How does a small helical protein grip a surface where nonpolar side chains are scattered among amides and charges? Polar groups are already well served by water, so a binder that covers them must offer partners in exchange while still fitting the greasy patches in between. That is the problem posed by this site on the target, a stress-response A/B barrel domain-containing protein from Sporothrix.

Target sequence: MTITHVVLLQFKDSADAEGLKAGLEQFLNLTQTCVHPTTQKPYVLSMQGGKDTSIEHFQNGHTHAFVAEFATVEDLEYYVKEDPVHQAFLRDTFPLVEKITTMNFESGKL

Starting minibinder, 90 residues: NEDDEATLENMQRQLKVHRQMIARIKKAKTKKAAKRVIRMNGRNLGALIRDLLRMAKKQSRKTRRQVRRQARRMRRAFRRQARRVLRRLQ

Structure prediction before any mutation:
Amino acid sequence: MTITHVVLLQFKDSADAEGLKAGLEQFLNLTQTCVHPTTQKPYVLSMQGGKDTSIEHFQNGHTHAFVAEFATVEDLEYYVKEDPVHQAFLRDTFPLVEKITTMNFESGKL
Amino acid sequence: NEDDEATLENMQRQLKVHRQMIARIKKAKTKKAAKRVIRMNGRNLGALIRDLLRMAKKQSRKTRRQVRRQARRMRRAFRRQARRVLRRLQ
Repeated sequence: MTITHVVLLQFKDSADAEGLKAGLEQFLNLTQTCVHPTTQKPYVLSMQGGKDTSIEHFQNGHTHAFVAEFATVEDLEYYVKEDPVHQAFLRDTFPLVEKITTMNFESGKL
Repeated sequence: NEDDEATLENMQRQLKVHRQMIARIKKAKTKKAAKRVIRMNGRNLGALIRDLLRMAKKQSRKTRRQVRRQARRMRRAFRRQARRVLRRLQ
């Protein structure tokens, strides 16, 4: 059973559009660039994401959503705490971000 | 061996991402936008290369040499393209 990692982002009104697109491409590319130090292989199983297109007006100001999958809690913990490629992505992206909301779950565990 | 292959596969993935970075720089329409893309992608490229070189240190001499050569090529190509775009937009 995989662990699902959900990220909702609100980007600042002042964020440059081309800089924003570059950052979002980096986010999607983490499936290619984040590798586990022991195996040297990708461990982010998938990354889907994009700009909000909802019409219900319940997005609470968030402009983009991303959903990633991990095989284990250990892989998610490495991603969050240790992975230098992910850490560099965060340093480059956070200046553009107004608000971030994250949730993790295993499908079906209610 | 398997570890050498994993390192070279990682290098190929990074080369693909590097080409995307170059393409994004070329699309910038203002000097201000170009500077922001160059800064963001430059830091990201630096992080990718450092991680790749760290992993390559544990591999065969042939693999280490190949990775170092490609890392130098990626850095040079990025800098060259960044300079070209900034000159074009002034």

All structures and binding changes here are computed, and only experiments could confirm them. Each mutant is made from, and compared with, the best design so far, called the parent. Target residues are marked as such, and all others belong to the binder.

## Mutant 1

R13, in helix 1, lies against target Q32 and P42 and hydrogen-bonds to the backbone of that glutamine. What does R13T do?

Result: Predicted affinity falls sharply, and no reliable bound structure emerges. Threonine is probably too short to cover the surface that arginine reaches.

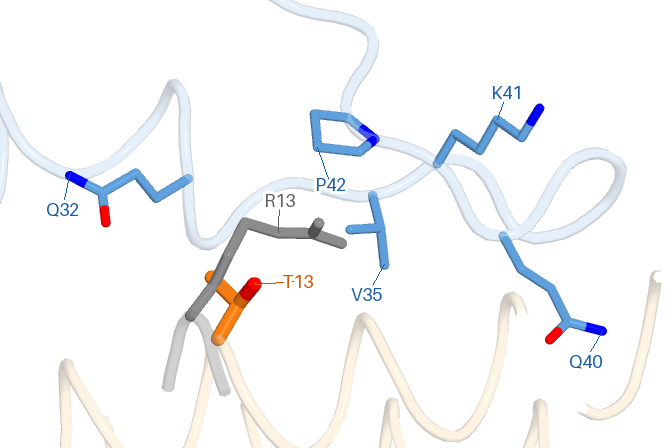
R13T, with the old side chain gray, the new one orange, and target Q32, V35, Q40, K41 and P42 blue. Dashes in these pictures mark polar contacts in a single prediction; the discussion ignores those that don't recur across predictions.

## Mutant 2

In helix 1, E9 grazes target K41, and N10 grazes target Q32, V35 and Q40. R36, in helix 2, rests on target D16. How do E9R, N10Y and R36L fare together?

Result: They bring a large fall in predicted affinity and leave the binder's placement uncertain. Adding positive charge near a lysine and removing it near an aspartate could both contribute.

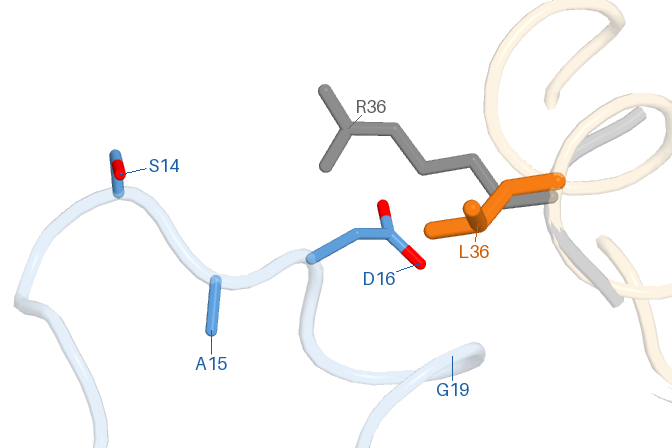
R36L laid onto the parent's pose, near target S14, D16 and G19.

## Mutant 3

R24, in helix 1, forms salt bridges with target E18 and E25 and touches target A22. In helix 3, D51 meets target V85, while L52 has no lasting contact. What follows from R24M, D51V and L52A?

Result: Predicted affinity rises, and this mutant becomes the parent. M24 lies on target A22 and E25, V51 brushes target P84 and V85, and A52 stays off the interface. R36 gains a salt bridge with target D16, while D3 loses its backbone hydrogen bond to target Q40. Removing a carboxylate from beside a nonpolar patch may help, but no single substitution can take the credit.

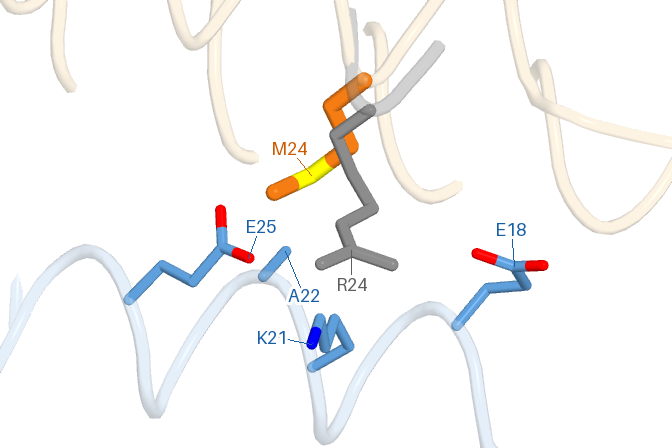
R24M beside target E18, K21, A22 and E25.

## Mutant 4

N1 makes no steady contact, N10 skims target V35, and L48, in helix 3, sits against target T33 and V85. What happens with N1S, N10Q and L48A?

Result: Predicted affinity falls. S1 remains free, and A48 only grazes target V85. Q10 touches target V35 and hydrogen-bonds to the backbone of target Q32, while R13 loses its own bond there. Lost packing at position 48 or the longer amide at 10 may outweigh new contacts from Q14, R43 and Q59.

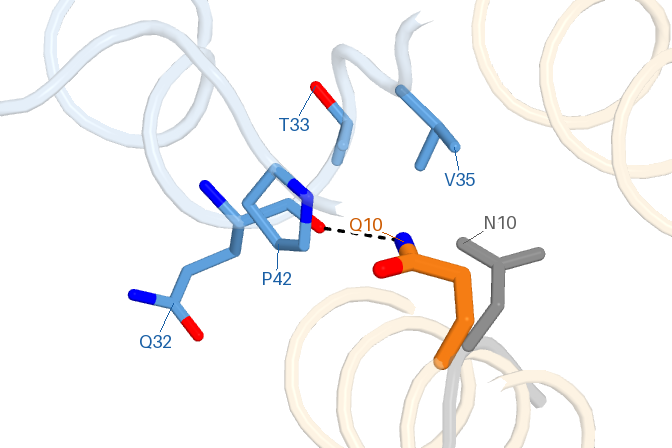
N10Q among target Q32, T33, V35 and P42.

## Mutant 5

N44, in the loop between helices 2 and 3, leans on target Q26. How does N44S compare?

Result: The mutant falls below the parent in predicted affinity. The shorter serine hardly reaches target Q26 and apparently finds nothing to replace it.

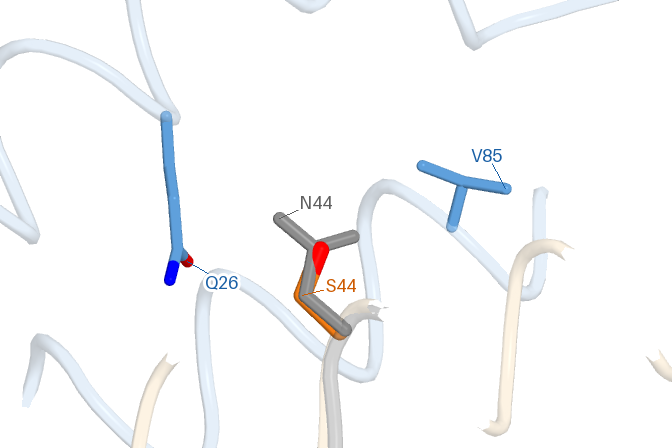
N44S near target Q26 and V85.

## Mutant 6

T30, in the loop between helices 1 and 2, has no lasting contact with the target. Does T30S matter?

Result: Predicted affinity falls. S30 makes no steady contact either, so the interface does not explain the loss.

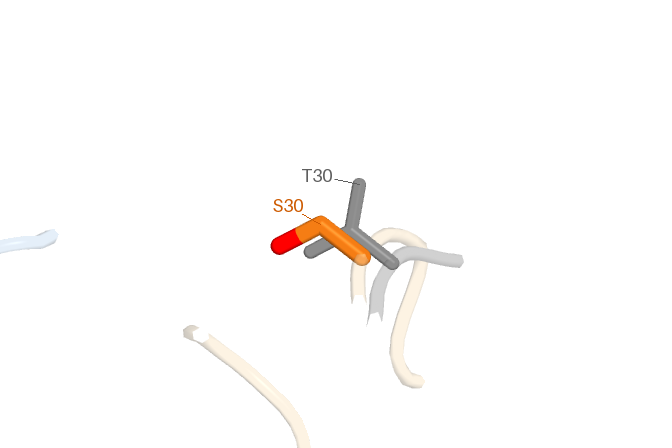
T30S, with no target residue close enough to draw.

## Mutant 7

L48 rests on target T33 and V85 from near the start of helix 3. What is the effect of L48P?

Result: Predicted affinity rises, and P48 is carried forward. It keeps both contacts while the interface shifts around it. E9 gains a salt bridge with target K41, N10 settles on target V35, and Q14 replaces R13 in bonding to the backbone of target Q32. V37 and M40 release target E18 and G19, respectively. Proline is often tolerated in a helix's first turn, and its compact ring may let the binder seat differently.

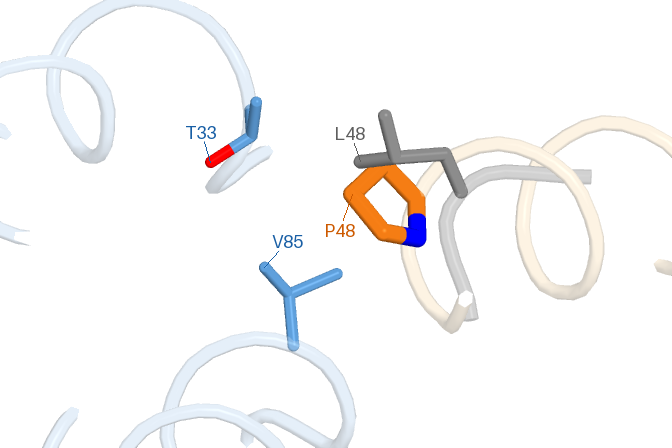
L48P against target T33 and V85.

## Mutant 8

N10 now lies against target V35. What does N10Q, one methylene longer, do by itself?

Result: Predicted affinity falls steeply. Q10 still meets target V35, and M24 picks up target K21, but T7 loses its hydrogen bond to target Q40, V17 leaves target Q32, and K29 no longer rests against target E18. The extra length may nudge helix 1 out of position.

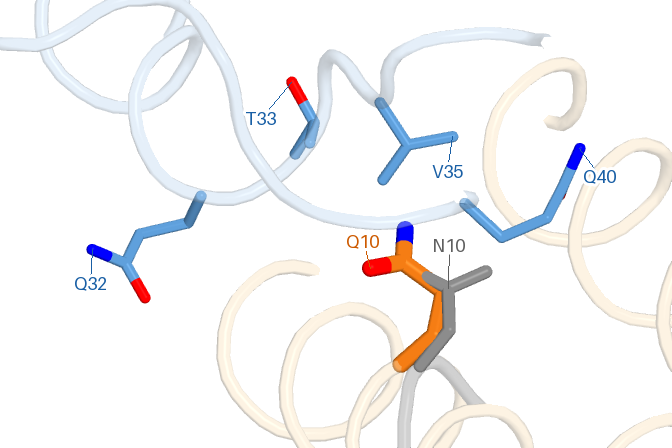
N10Q beside target Q32, T33, V35 and Q40.

## Mutant 9

A6, in helix 1, brushes target T39 and Q40, and N10 touches target V35. M55, in helix 3, spans target V35, P37 and Q40. Where do A6P, N10R and M55A lead?

Result: The fall in predicted affinity is large, with no dependable model of the complex. Proline may distort helix 1, arginine may crowd position 10, and alanine lacks methionine's reach.

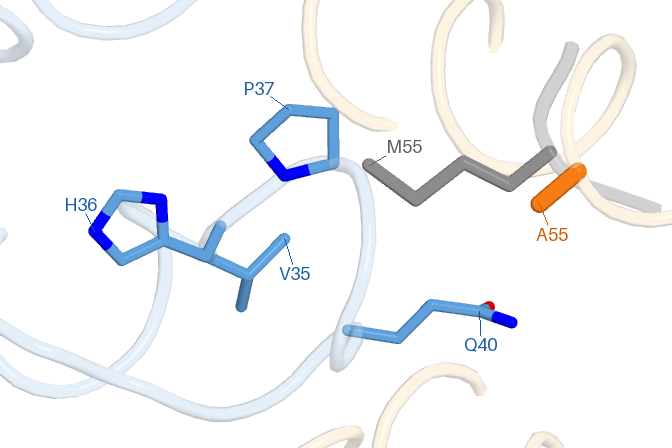
M55A laid onto the parent's pose, by target V35, H36, P37 and Q40.

## Mutant 10

E9 pairs with target K41, R13 lies along target Q32 and P42, and loop residue A28 grazes target E18. How does the binder respond to E9R, R13Y and A28S?

Result: Its predicted affinity falls far below the parent's, and its docking is unresolved. Charge reversal beside the lysine and loss of the flexible R13 are both plausible causes.

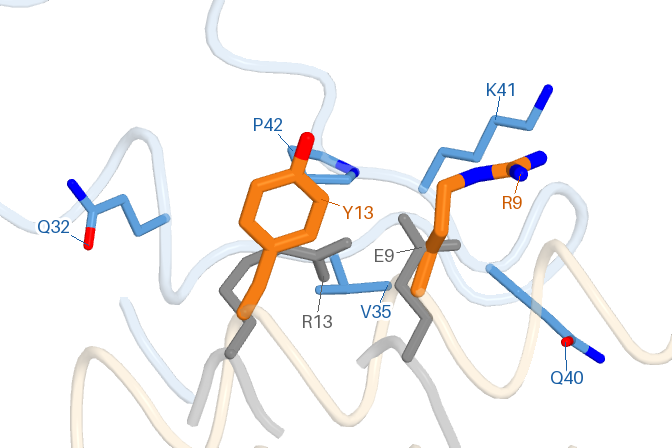
R13Y and E9R near target Q32, Q40, K41 and P42.

## Mutant 11

E9 and R36 form salt bridges with target K41 and D16, respectively, and R36 also touches target G19 and L96. Loop residue K29 meets target E18 through packing and a backbone hydrogen bond. What comes of E9L, K29V and R36N?

Result: Predicted affinity falls sharply. L9 loses contact, V29 keeps only the backbone bond, and N36 hydrogen-bonds to target D16 while touching target G19. Giving up both salt bridges probably contributes.

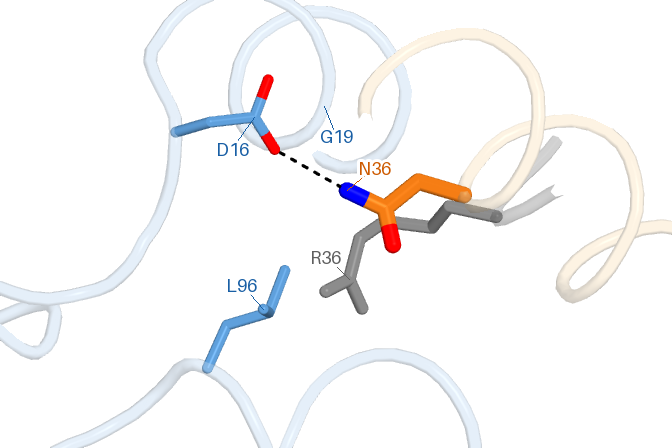
R36N with target D16, G19 and L96.

## Mutant 12

K29 and helix 2 residue A33 both touch target E18, while E9 pairs with target K41. What if E9R, K29E and A33K rearrange the charges?

Result: There is a fall in predicted affinity. K33 still meets target E18, but R9 and E29 disengage, and M40 leaves target D92. Each reversal faces a former partner with its own charge, which suggests repulsion.

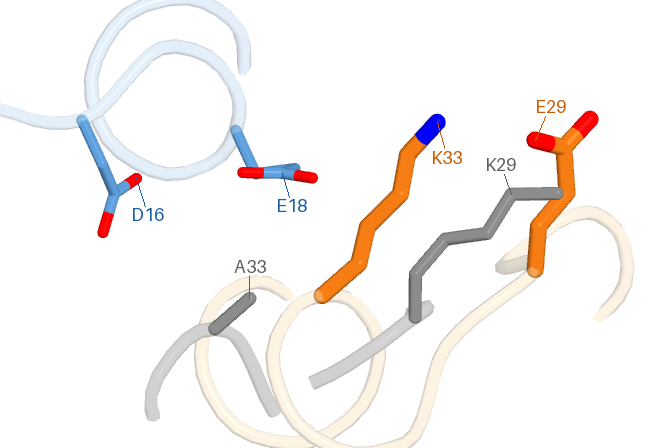
A33K and K29E near target D16 and E18.

## Mutant 13

T7, in helix 1, hydrogen-bonds to target Q40, M24 covers target A22 and E25, and M55 spans target V35, P37 and Q40. What do T7Q, M24T and M55Q change?

Result: Predicted affinity falls a long way. Q7 and T24 only skim the old partners, and Q55 retains just target Q40. R13 gains a bond to that residue's backbone, but E9 loses its salt bridge. The polar replacements seem unable to supply the methionines' packing, though the lost T7 bond may matter too.

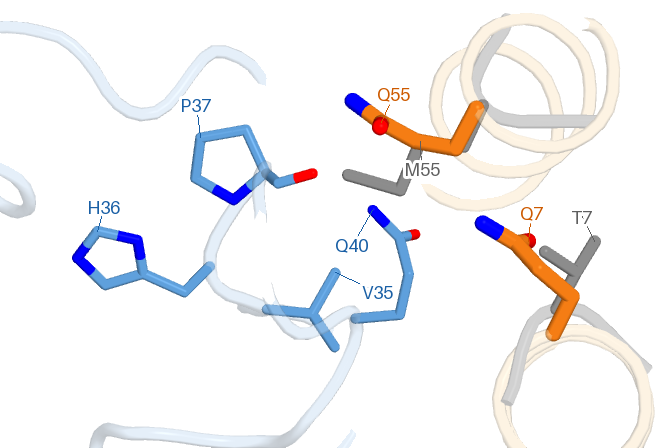
M55Q and T7Q around target V35, H36, P37 and Q40.

## Mutant 14

V17, in helix 1, nestles against target N29, Q32 and T33. M24 touches target A22 and E25, and V51 touches target P84 and V85. How do V17N, M24L and V51T perform?

Result: Predicted affinity falls, even though N17 hydrogen-bonds to target Q26 and N29. L24 keeps only target A22, and T51 loosens against both its partners. The new bonds may not repay the lost packing and the cost of shedding water.

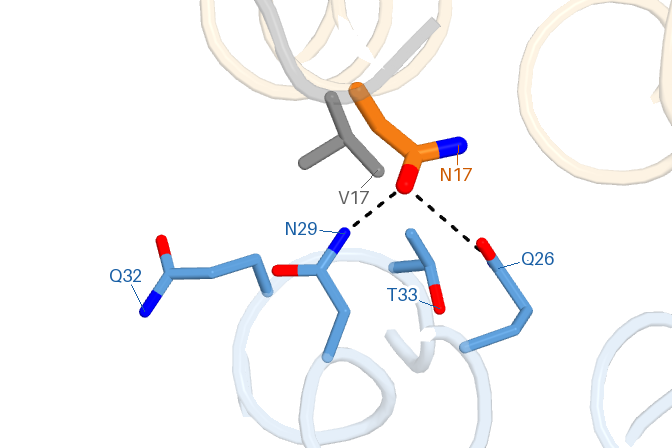
V17N among target Q26, N29, Q32 and T33.

## Mutant 15

N10 meets target V35, R13 meets target Q32 and P42, and A33 meets target E18. What is the outcome of N10F, R13Y and A33R?

Result: A steep fall in predicted affinity comes with no trustworthy binding arrangement. Rigid rings may fit poorly along helix 1, although their effect cannot be separated from the added bulk at position 33.

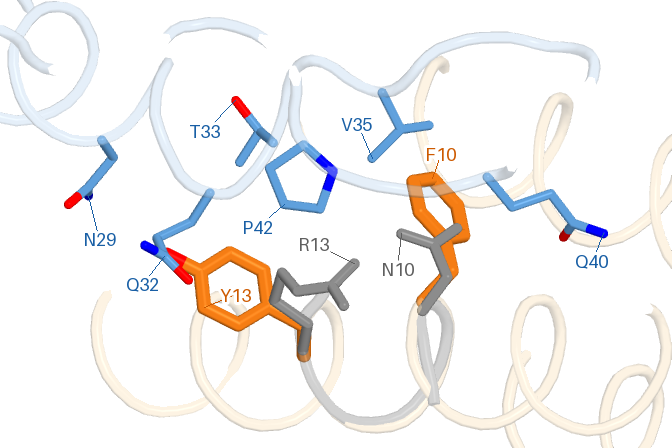
R13Y and N10F laid onto the parent's pose, near target Q32, V35, Q40 and P42.

## Mutant 16

R13 rests on target Q32 and P42. In helix 3, A47 sits on target V85, and M55 on target V35, P37 and Q40. What about R13S, A47R and M55Q?

Result: Predicted affinity falls heavily, and the binder cannot be placed with confidence. Serine probably lacks reach at position 13, as threonine seems to, while the other substitutions bring polar groups to largely nonpolar contacts.

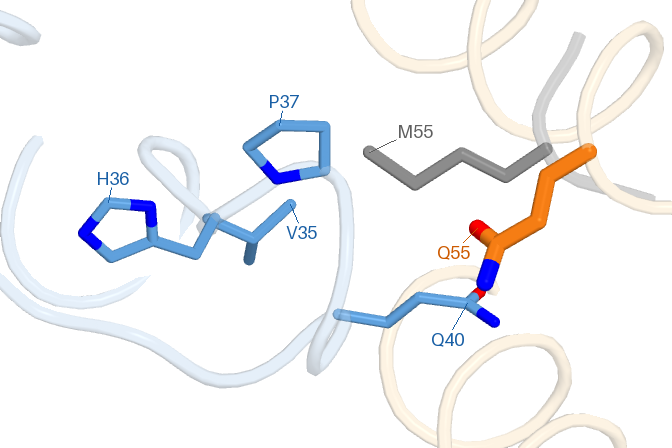
M55Q laid onto the parent's pose, beside target V35, H36, P37 and Q40.

## Mutant 17

A6 skims target T39 and Q40, and V17 contacts target N29, Q32 and T33. M40, in helix 2, reaches target A22, Q26 and D92. Which way do A6F, V17E and M40I move the prediction?

Result: Predicted affinity falls greatly, leaving no reliable contacts to inspect. Burying a charge at position 17 could be costly, as could a ring at 6 or a branched side chain at 40.

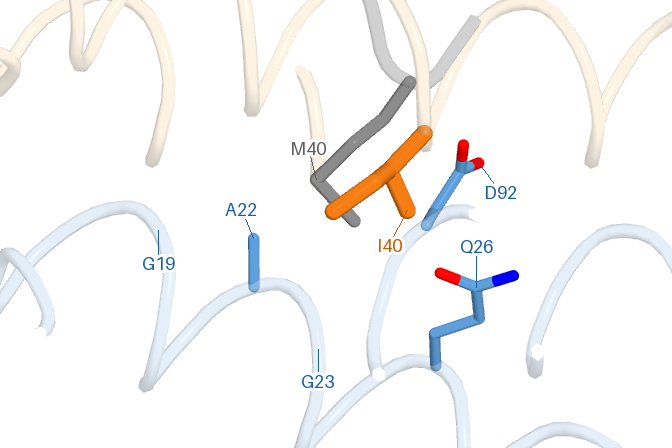
M40I near target G19, A22, G23, Q26 and D92.

## Mutant 18

R36 pairs with target D16 and lies against target G19 and L96. What does R36P do in helix 2?

Result: It causes a large fall in predicted affinity, and the bound position is uncertain. Proline removes the charge and reach of arginine along with a backbone hydrogen-bond donor, so both the interface and the helix may suffer.

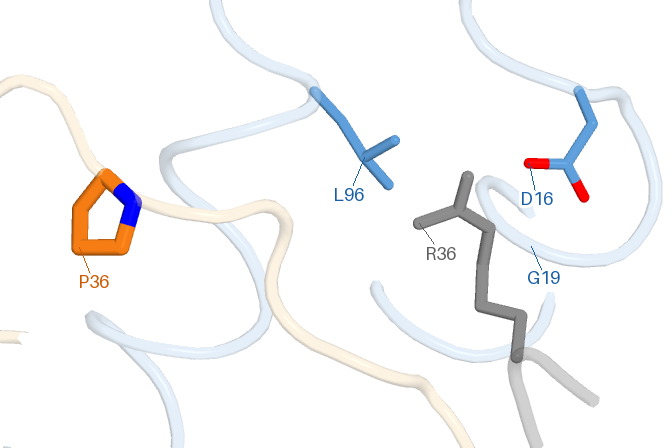
R36P laid onto the parent's pose, with target D16, G19 and L96.

## Mutant 19

In the current parent, loop residue N44 has no steady partner on the target. What does N44S do here?

Result: Predicted affinity rises, and the substitution is kept. S44 fits against target F89 and D92, forming side-chain and backbone hydrogen bonds with the aspartate. R43 gains a salt bridge with target D92 and L45 meets target Q26, while N10 and K29 release target V35 and E18, respectively. This design differs from mutant 5 only by L48P, so the proline probably positions the loop where serine can find partners.

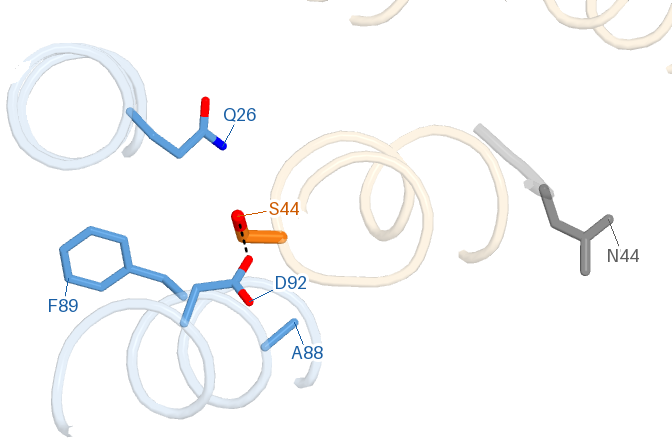
N44S with the old binder laid onto the new pose, near target Q26, A88, F89 and D92.

## What the target favors

The best design is mutant 19, which carries R24M, N44S, L48P, D51V and L52A. Its predicted affinity is far above that of the starting design, and its interface is modelled with confidence.

Final sequence: NEDDEATLENMQRQLKVHRQMIAMIKKAKTKKAAKRVIRMNGRSLGAPIRVALRMAKKQSRKTRRQVRRQARRMRRAFRRQARRVLRRLQ

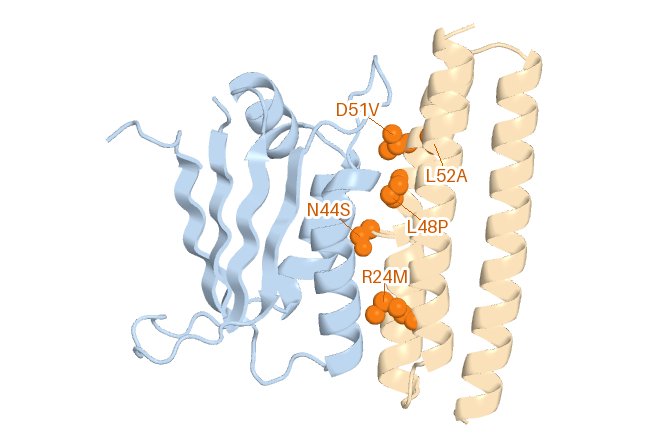
The final complex, with the target pale blue, the binder pale orange and the side chains that differ from the start as orange spheres.

The predictions favor nonpolar side chains over much of this mixed surface. In helix 1, V17 lies on target N29, Q32 and T33, while M21 and M24 cover target A22 and E25. In helix 3, compact A47, P48 and V51 fit around target P84 and V85, and the long M55 reaches target V35, P37 and Q40. Among these, only P48 is tested alone, so the case for the others rests on modelled contacts and, for most, on combined substitutions.

They also favor well-placed polar groups: long arginines at 13, along target Q32 and P42, and at 36, which ends up against target G19 and L96 and bonded to the backbone of target D92. T7 and Q14 supply hydrogen bonds to target Q40 and Q32, respectively. R43 and a small hydroxyl at 44 engage target D92, though the serine helps only with P48 present.

The predictions disfavor enlarging N10, shortening R13, placing proline at 36, and even trimming T30 outside the interface. Combinations that reverse the charge of E9, or put polar side chains at 17 or 55, also lower predicted affinity.